The target is a conserved crenarchaeal protein from Sulfolobus acidocaldarius.

Target sequence: MSQLYLSQILKLEEKGVRMSEKVKPIYASGVFTFSRNGKVTQYTIFYYEDPENYYASLNKSSLDLELKNIKSNLQYFLDQETILINGEKSRARVIWAKLGLIKVDLPFVEFIITFRGRLRRGSNEYVNYYEEEEAEYPYEVTWVMPGRILDIKIHGQVTINKNIVYVKVNRGTKVGGEEKITFFI

Starting binder sequence: SREERLLRRFQRIAKDSDGLSPQEDQRFLLVVFNNDDALQDFIIEKLEENPGISLEEIAEQYAKKIQ

Modelled complex:
Amino acid sequence: MSQLYLSQILKLEEKGVRMSEKVKPIYASGVFTFSRNGKVTQYTIFYYEDPENYYASLNKSSLDLELKNIKSNLQYFLDQETILINGEKSRARVIWAKLGLIKVDLPFVEFIITFRGRLRRGSNEYVNYYEEEEAEYPYEVTWVMPGRILDIKIHGQVTINKNIVYVKVNRGTKVGGEEKITFFI
Amino acid sequence: SREERLLRRFQRIAKDSDGLSPQEDQRFLLVVFNNDDALQDFIIEKLEENPGISLEEIAEQYAKKIQ
């Protein structure tokens, strides 16, 4: 799944909503957990620098509107990706989002995202297609698969330990196109 | 009960929460969504019926269902 929509997620195109052009993504972390029944849960968190304290200054109603727009924007960008499980399309859905502050100039946005596919005994394949791009910030992703890893095609520095795939992507890494994990149940 | 604890955590996360670190959020969210198929399926069902529904409203409906 693409982590490159951070700045787009925070853009507010609606009239009257405040936005700071100096809010920049600095890091992201994601965890995908595949269950044997084909359910997949993704937790994702995005960290930003916000030197003008834009998000810390929002009142409750502006914050609620901002979060609604952030959730909708992420859903829009996820809908531009293709997820295949064993060749069948699956739609990722944003089911929860939170905007919070580590400190006044360091906001974060969290998401729970889910999708589902049909798994079978034996060899299985997860494929994600997304736009090719250069990573603007470092990020890491962990996949916890329901079986042993047979093959991996994922951009970045890949580490495999049993059923766990850990990937670190440095700023400047070319990412996107096809990413794939093949696993055995 | 385990269901009541999970519901309370879901309700807290569904609001504009305070006081929890991202690491605490991650731990509780993964427990809720990975270990409770009924709650997860209910959330997905309600979003399909009404894409504009809030998670807070979903939590209230779920609380009534499990009474």

Every structure and binding outcome here is a prediction from modeled complexes, not a measurement.

How should the I13N+A38P candidate rank against the starting binder, our working design? About level in predicted binding, so neither mutation is kept. In the binder's first helix, I13 lies against target W96 and makes a backbone hydrogen bond to it, whereas polar N13 meets target K60 in a shifted pose. Position 38 has no lasting contact either way. New contacts from binder L7 and F10 may offset the losses.

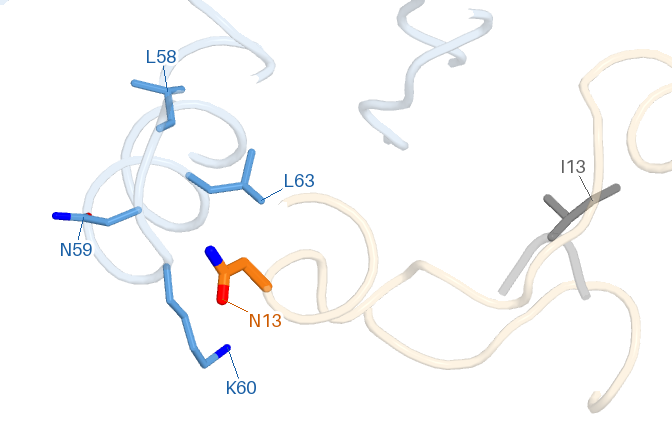
I13N near target K60 and L63, with the old binder overlaid on the new pose: old side chain gray, new one orange, target residues blue. Dashes in these pictures mark polar contacts in a single prediction; some don't hold up in repeat predictions, and the text doesn't count them.

Does D37Y+E48D leave the target bound more firmly than the working design does? No, far less firmly, the prediction says. Both original acids sit in the third helix and form salt bridges, D37 with target K39 and E48 with target R93. Tyrosine removes one charge and aspartate shortens the other's reach, which may weaken both pairings, but the candidate cannot be placed reliably.

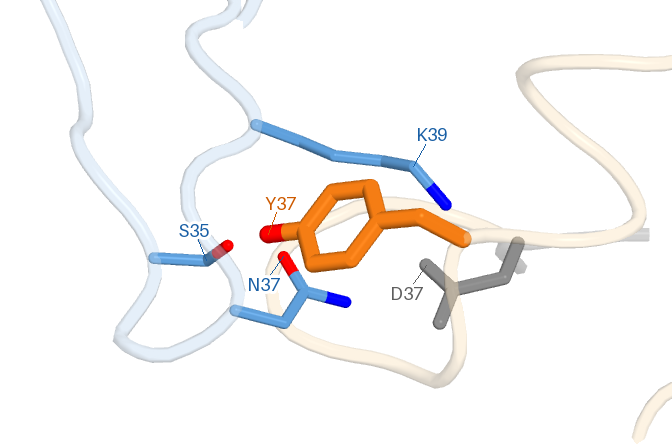
D37Y beside target S35, N37 and K39.

Does binding drop with P22E+D25S+L29A+L55D? Yes, it is predicted to drop. Binder P22 nestles among target I45, I102 and F108, while L29 and L55 both touch target W96. Charged or smaller replacements plausibly suit these greasy surfaces poorly, and serine cannot keep D25's salt bridge to target K98. With no dependable pose, the blame cannot be divided.

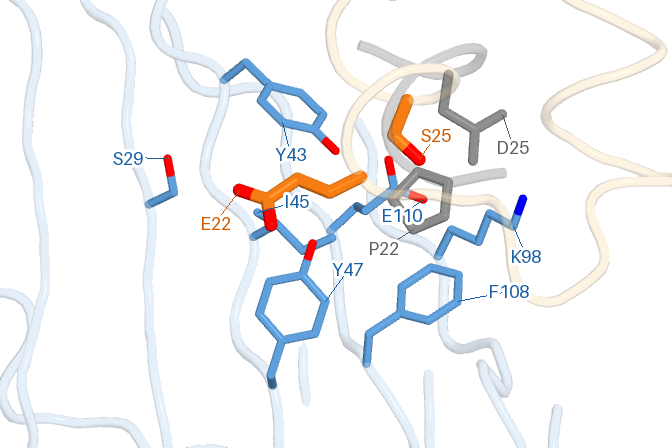
P22E and D25S overlaid on the earlier pose, near target I45, K98, F108 and E110.

Where should I13L+Q26Y rank against the working design? Below it in predicted binding. Leucine reshapes the side chain lying against target W96, and tyrosine puts a bulky ring where Q26, in the second helix, meets target Y43. Crowding is possible, though the model settles on no clear arrangement.

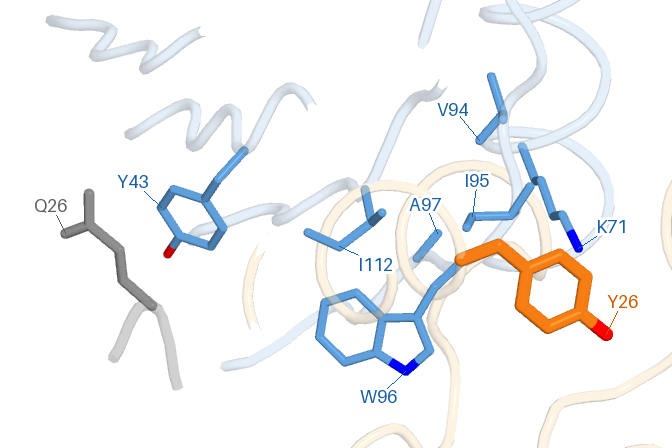
Q26Y overlaid on the earlier pose, near target Y43, W96 and I112.

I'm curious whether I13E+P22H+L29Y+Q40Y holds the target more firmly. No, the expected hold is weaker. The mutations put a charge by target W96, larger rings at the hydrophobic contacts of binder P22 and L29, and tyrosine where Q40 hydrogen-bonds to target K39 and T41. Any could hurt, and the pose is too uncertain to say which.

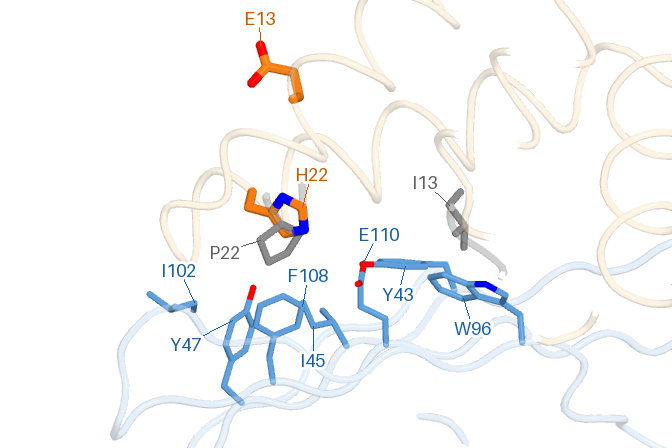
P22H and I13E, with target residues including I45, W96 and F108.

Judge I43K: does binding drop? Yes, the computed binding falls. Binder I43, in the third helix, rests against target I95. No trustworthy pose emerges, but this lone mutation suggests that a charged side chain is a poor substitute in a contact between two hydrophobic ones.

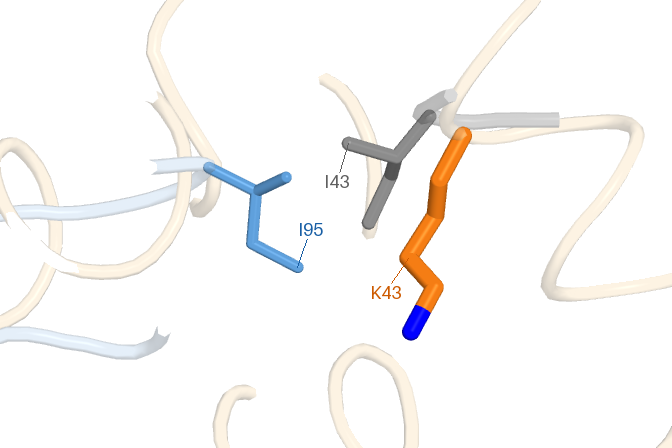
I43K overlaid on the earlier pose, beside target I95.

How should Q23M+I43R rank against the working design? Below it, by prediction. Binder Q23 has no regular partner to lose, while arginine again replaces the isoleucine facing target I95 with a positive charge. That echoes the lysine result, although the pose is unresolved and methionine's share is unknown.

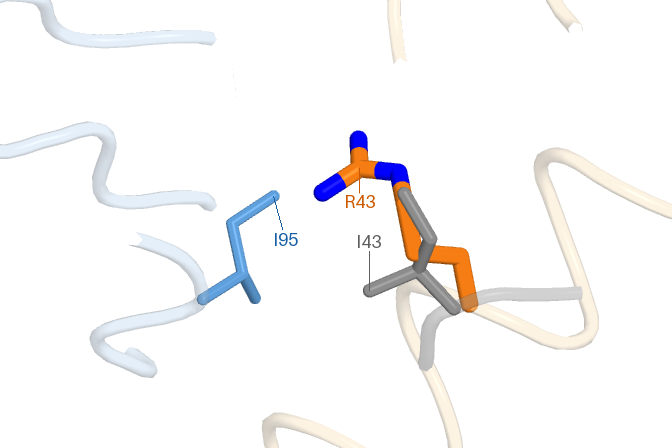
I43R overlaid on the earlier pose, next to target I95.

Does Q23E+D25R leave the target bound more firmly? Yes, far more firmly in the prediction, and it becomes the working design. Binder D25 pairs with target K98 but sits uncomfortably near the equally negative target E110. R25 reverses this, forming a salt bridge with E110 while lying near positive K98. E23 only grazes target I45 and Y47.

The pose shifts too: binder P22 gains contact with target Y47 and E110, and binder Q26 hydrogen-bonds to the backbone of target S29, while a few earlier contacts go. The charge reversal is a tempting explanation, but neither mutation is tested alone.

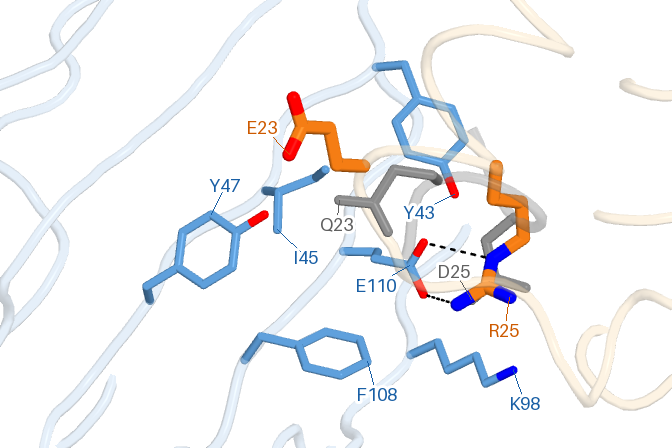
D25R and Q23E near target I45, Y47, K98 and E110.

Does binding drop with P22K+F33T+D37A+I44N? Yes, steeply, according to the model. Lysine replaces the proline in the target's hydrophobic patch, threonine removes the ring against target T33 and T41, and asparagine puts a polar group by target I95. Binder D37 only brushes target S35. Lost hydrophobic contact is a likely cause, though no pose is firm enough to check.

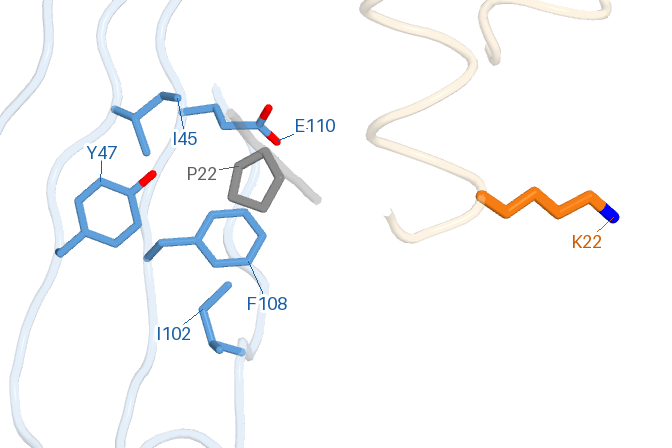
P22K overlaid on the earlier pose, among target I45, Y47, I102, F108 and E110.

How should Q40F rank against the working design? Above it in predicted binding, so it is carried forward. Binder Q40 hydrogen-bonds to target S35 and T41. Phenylalanine gives up those bonds and lies against T41, while binder F33 moves from T41 to S35. Threonine has a methyl group as well as a hydroxyl, so covering it with a ring may be worth more than the polar bonds.

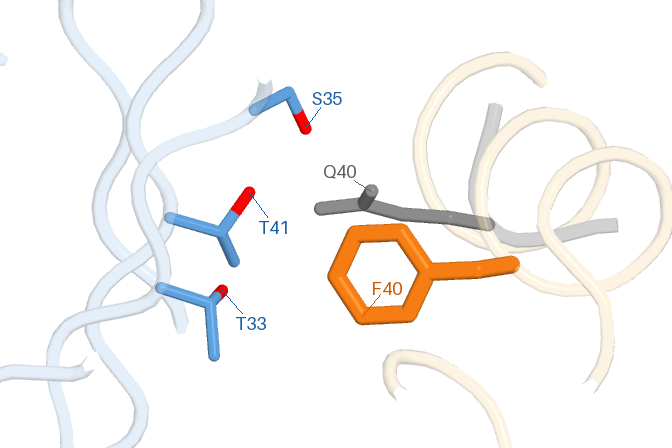
Q40F with target T33, S35 and T41.

Would Q11K+I13L bind the target more firmly than the working design? No, about as firmly, the model predicts, and the pair is set aside. By now neither of these first-helix positions keeps contact with the target, before or after mutation, which fits the lack of change.

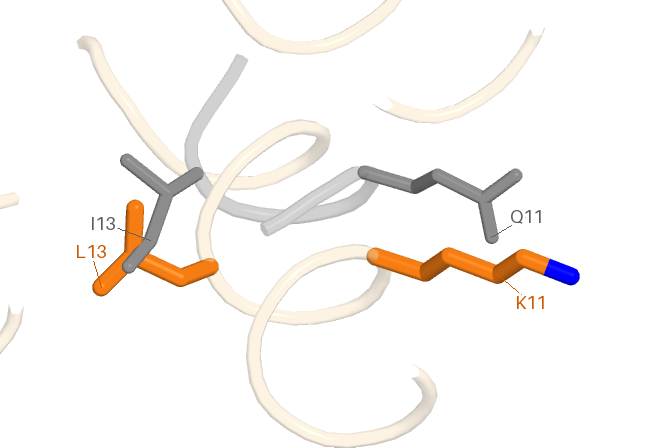
Q11K and I13L, with no target residue near enough to draw.

Judge P22I+E23W+Q26W+F33M: does binding drop? Yes, the predicted drop is large. As the pose shifts, I22 keeps only target I45 and F108 from proline's patch, and M33 loses touch with the target. W23 reaches target S29 and I45. W26 hydrogen-bonds to target E110, but glutamine's bonds to target S29 and Y43 vanish, as does binder R25's salt bridge. The added bulk seems not to replace the earlier fit.

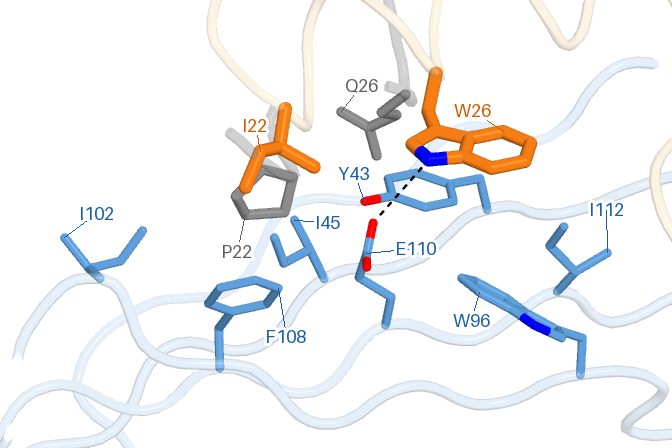
Q26W and P22I near target Y43, I45, F108, E110 and I112.

Where should Q11K+G19K+L20W+F42Y rank against the working design? Above it in computed binding, and all four mutations are adopted. They lie in the first helix, the following loop and the third helix, and none has a persistent target contact before or after. The contacts do not explain this gain.

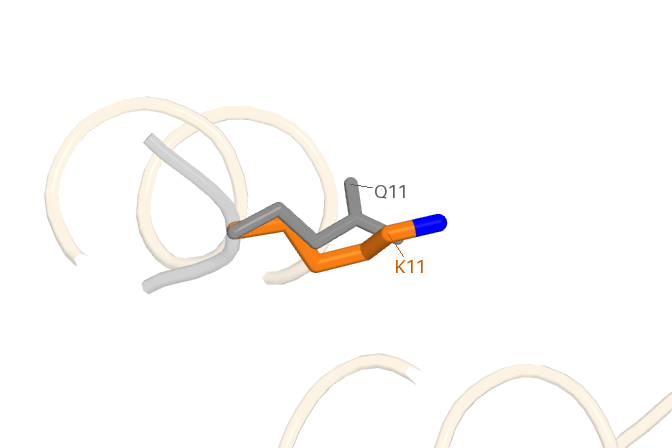
Q11K with the old binder overlaid on the new pose and no target residue close enough to show.

Does P22I+R25I+F33W+E48A leave the target bound more firmly? No, it is expected to bind far less firmly. The binder takes a different pose, with I22 leaving the hydrophobic patch for target D64. The uncharged I25 and A48 cannot form the salt bridges to target E110 and R93. W33 finds new partners in target K39, T41, I95 and T114, but these apparently fail to compensate.

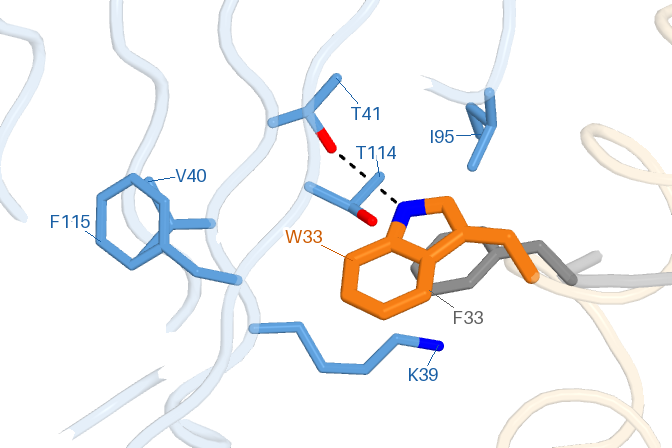
F33W near target K39, T41, I95 and T114, with the old binder overlaid on the new pose.

Does binding drop with E23K+A59V? No, it is predicted to climb, and this becomes the working design. Binder E23 hydrogen-bonds to target Y47, whereas the long, positive K23 hydrogen-bonds to target S29 and forms a salt bridge with target E140. Position 59, in the fourth helix, stays off the interface. The new charge pair is the likelier cause, though valine may contribute.

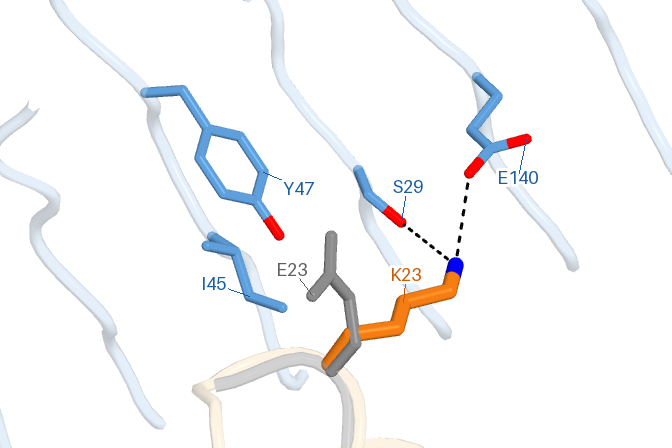
E23K with target S29, I45, Y47 and E140.

How should P22I+Q26F+L47F+E48D rank against the working design? Far below it in predicted binding. The binder sits differently, with I22 and F26 both moving to target W96, which binder position 47 no longer touches. Phenylalanine cannot make Q26's side-chain hydrogen bonds. D48 still pairs with target R93, so that bridge alone seems unable to hold the arrangement.

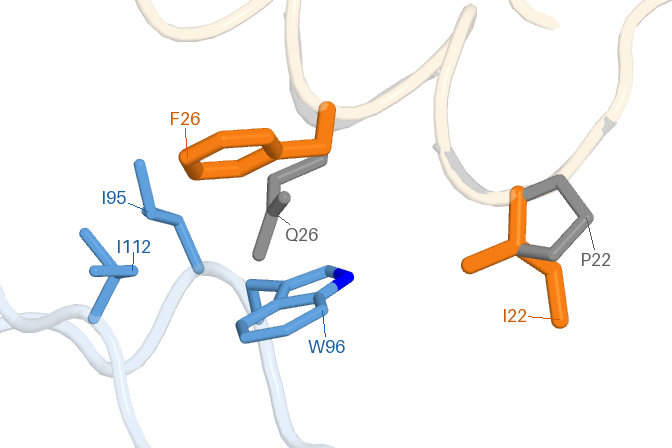
Q26F and P22I near target I95, W96 and I112, with the old binder overlaid on the new pose.

I'm curious whether P22H+L29T+F33P+L47Y gives a firmer hold on the target. No, a much weaker one is predicted. The mutations alter the proline in the hydrophobic patch, the leucines against target Y43 and W96, and the ring over target T33, F34 and S35. Proline at 33 may also distort the second helix, but the pose is too doubtful to confirm a cause.

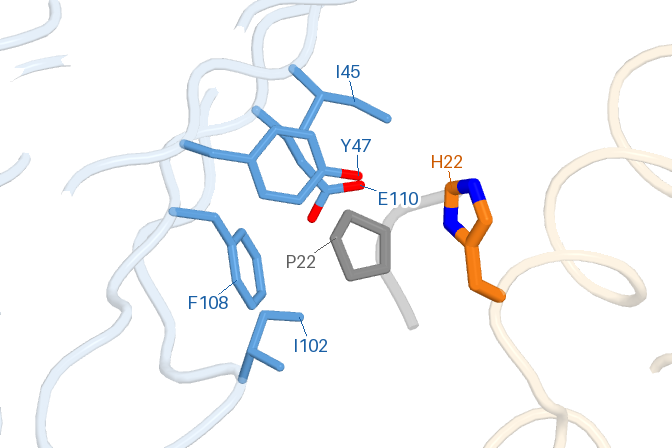
P22H overlaid on the earlier pose, among target I45, Y47, I102, F108 and E110.

Judge F33L+I44V: does binding drop? Yes, sharply in the model, although both mutations stay hydrophobic. L33 keeps target T33 but loses F34 and S35, and V44 trades target T41 and I112 for I95. Binder Q26 also loses its hydrogen bonds to target S29. Side-chain size and shape appear to matter here, though the two effects cannot be separated.

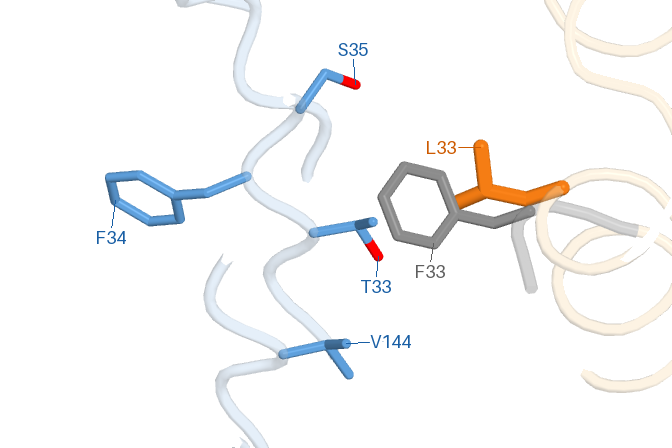
F33L beside target T33, F34, S35 and V144.

The best design overall is the working design reached with E23K+A59V. It differs from the start by Q11K+G19K+L20W+Q23K+D25R+Q40F+F42Y+A59V and has far better predicted binding, with a confidently modeled interface.

Final binder sequence: SREERLLRRFKRIAKDSDKWSPKERQRFLLVVFNNDDALFDYIIEKLEENPGISLEEIVEQYAKKIQ

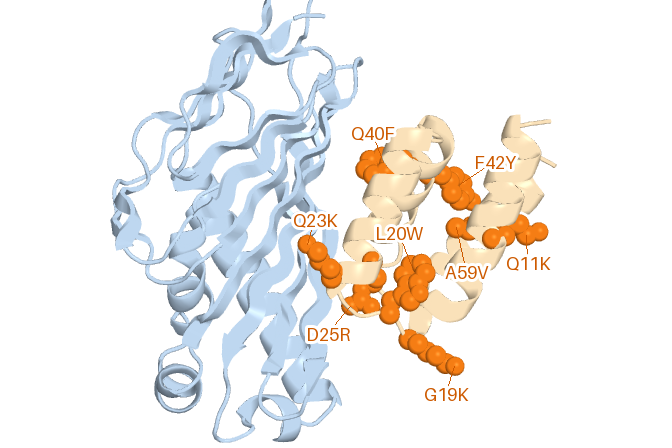
The whole final complex, with the target pale blue, the binder pale orange and side chains that differ from the start as orange spheres.

So what does this target want from a binder? The predictions favor two helices laid against its strands. In the binder's second helix, they favor compact P22 among target I45, Y47, I102 and F108, positive side chains at 23 and 25 for target E140 and E110, and Q26 to hydrogen-bond with target S29 and Y43. L29 covers target Y43, and F33 spans target T33 to S35. In the third helix, they favor hydrophobic F40 and I44 at target T41, L47 at target W96, and an acid at 48 for target R93. Binder P51 adds a backbone hydrogen bond to target W96.

The predictions argue against a positive charge at binder position 43, aromatic rings at 26, smaller side chains at 33 and 44, and replacing P22. Only the lysine at 43 is tested alone, so the other warnings rest on combined mutations.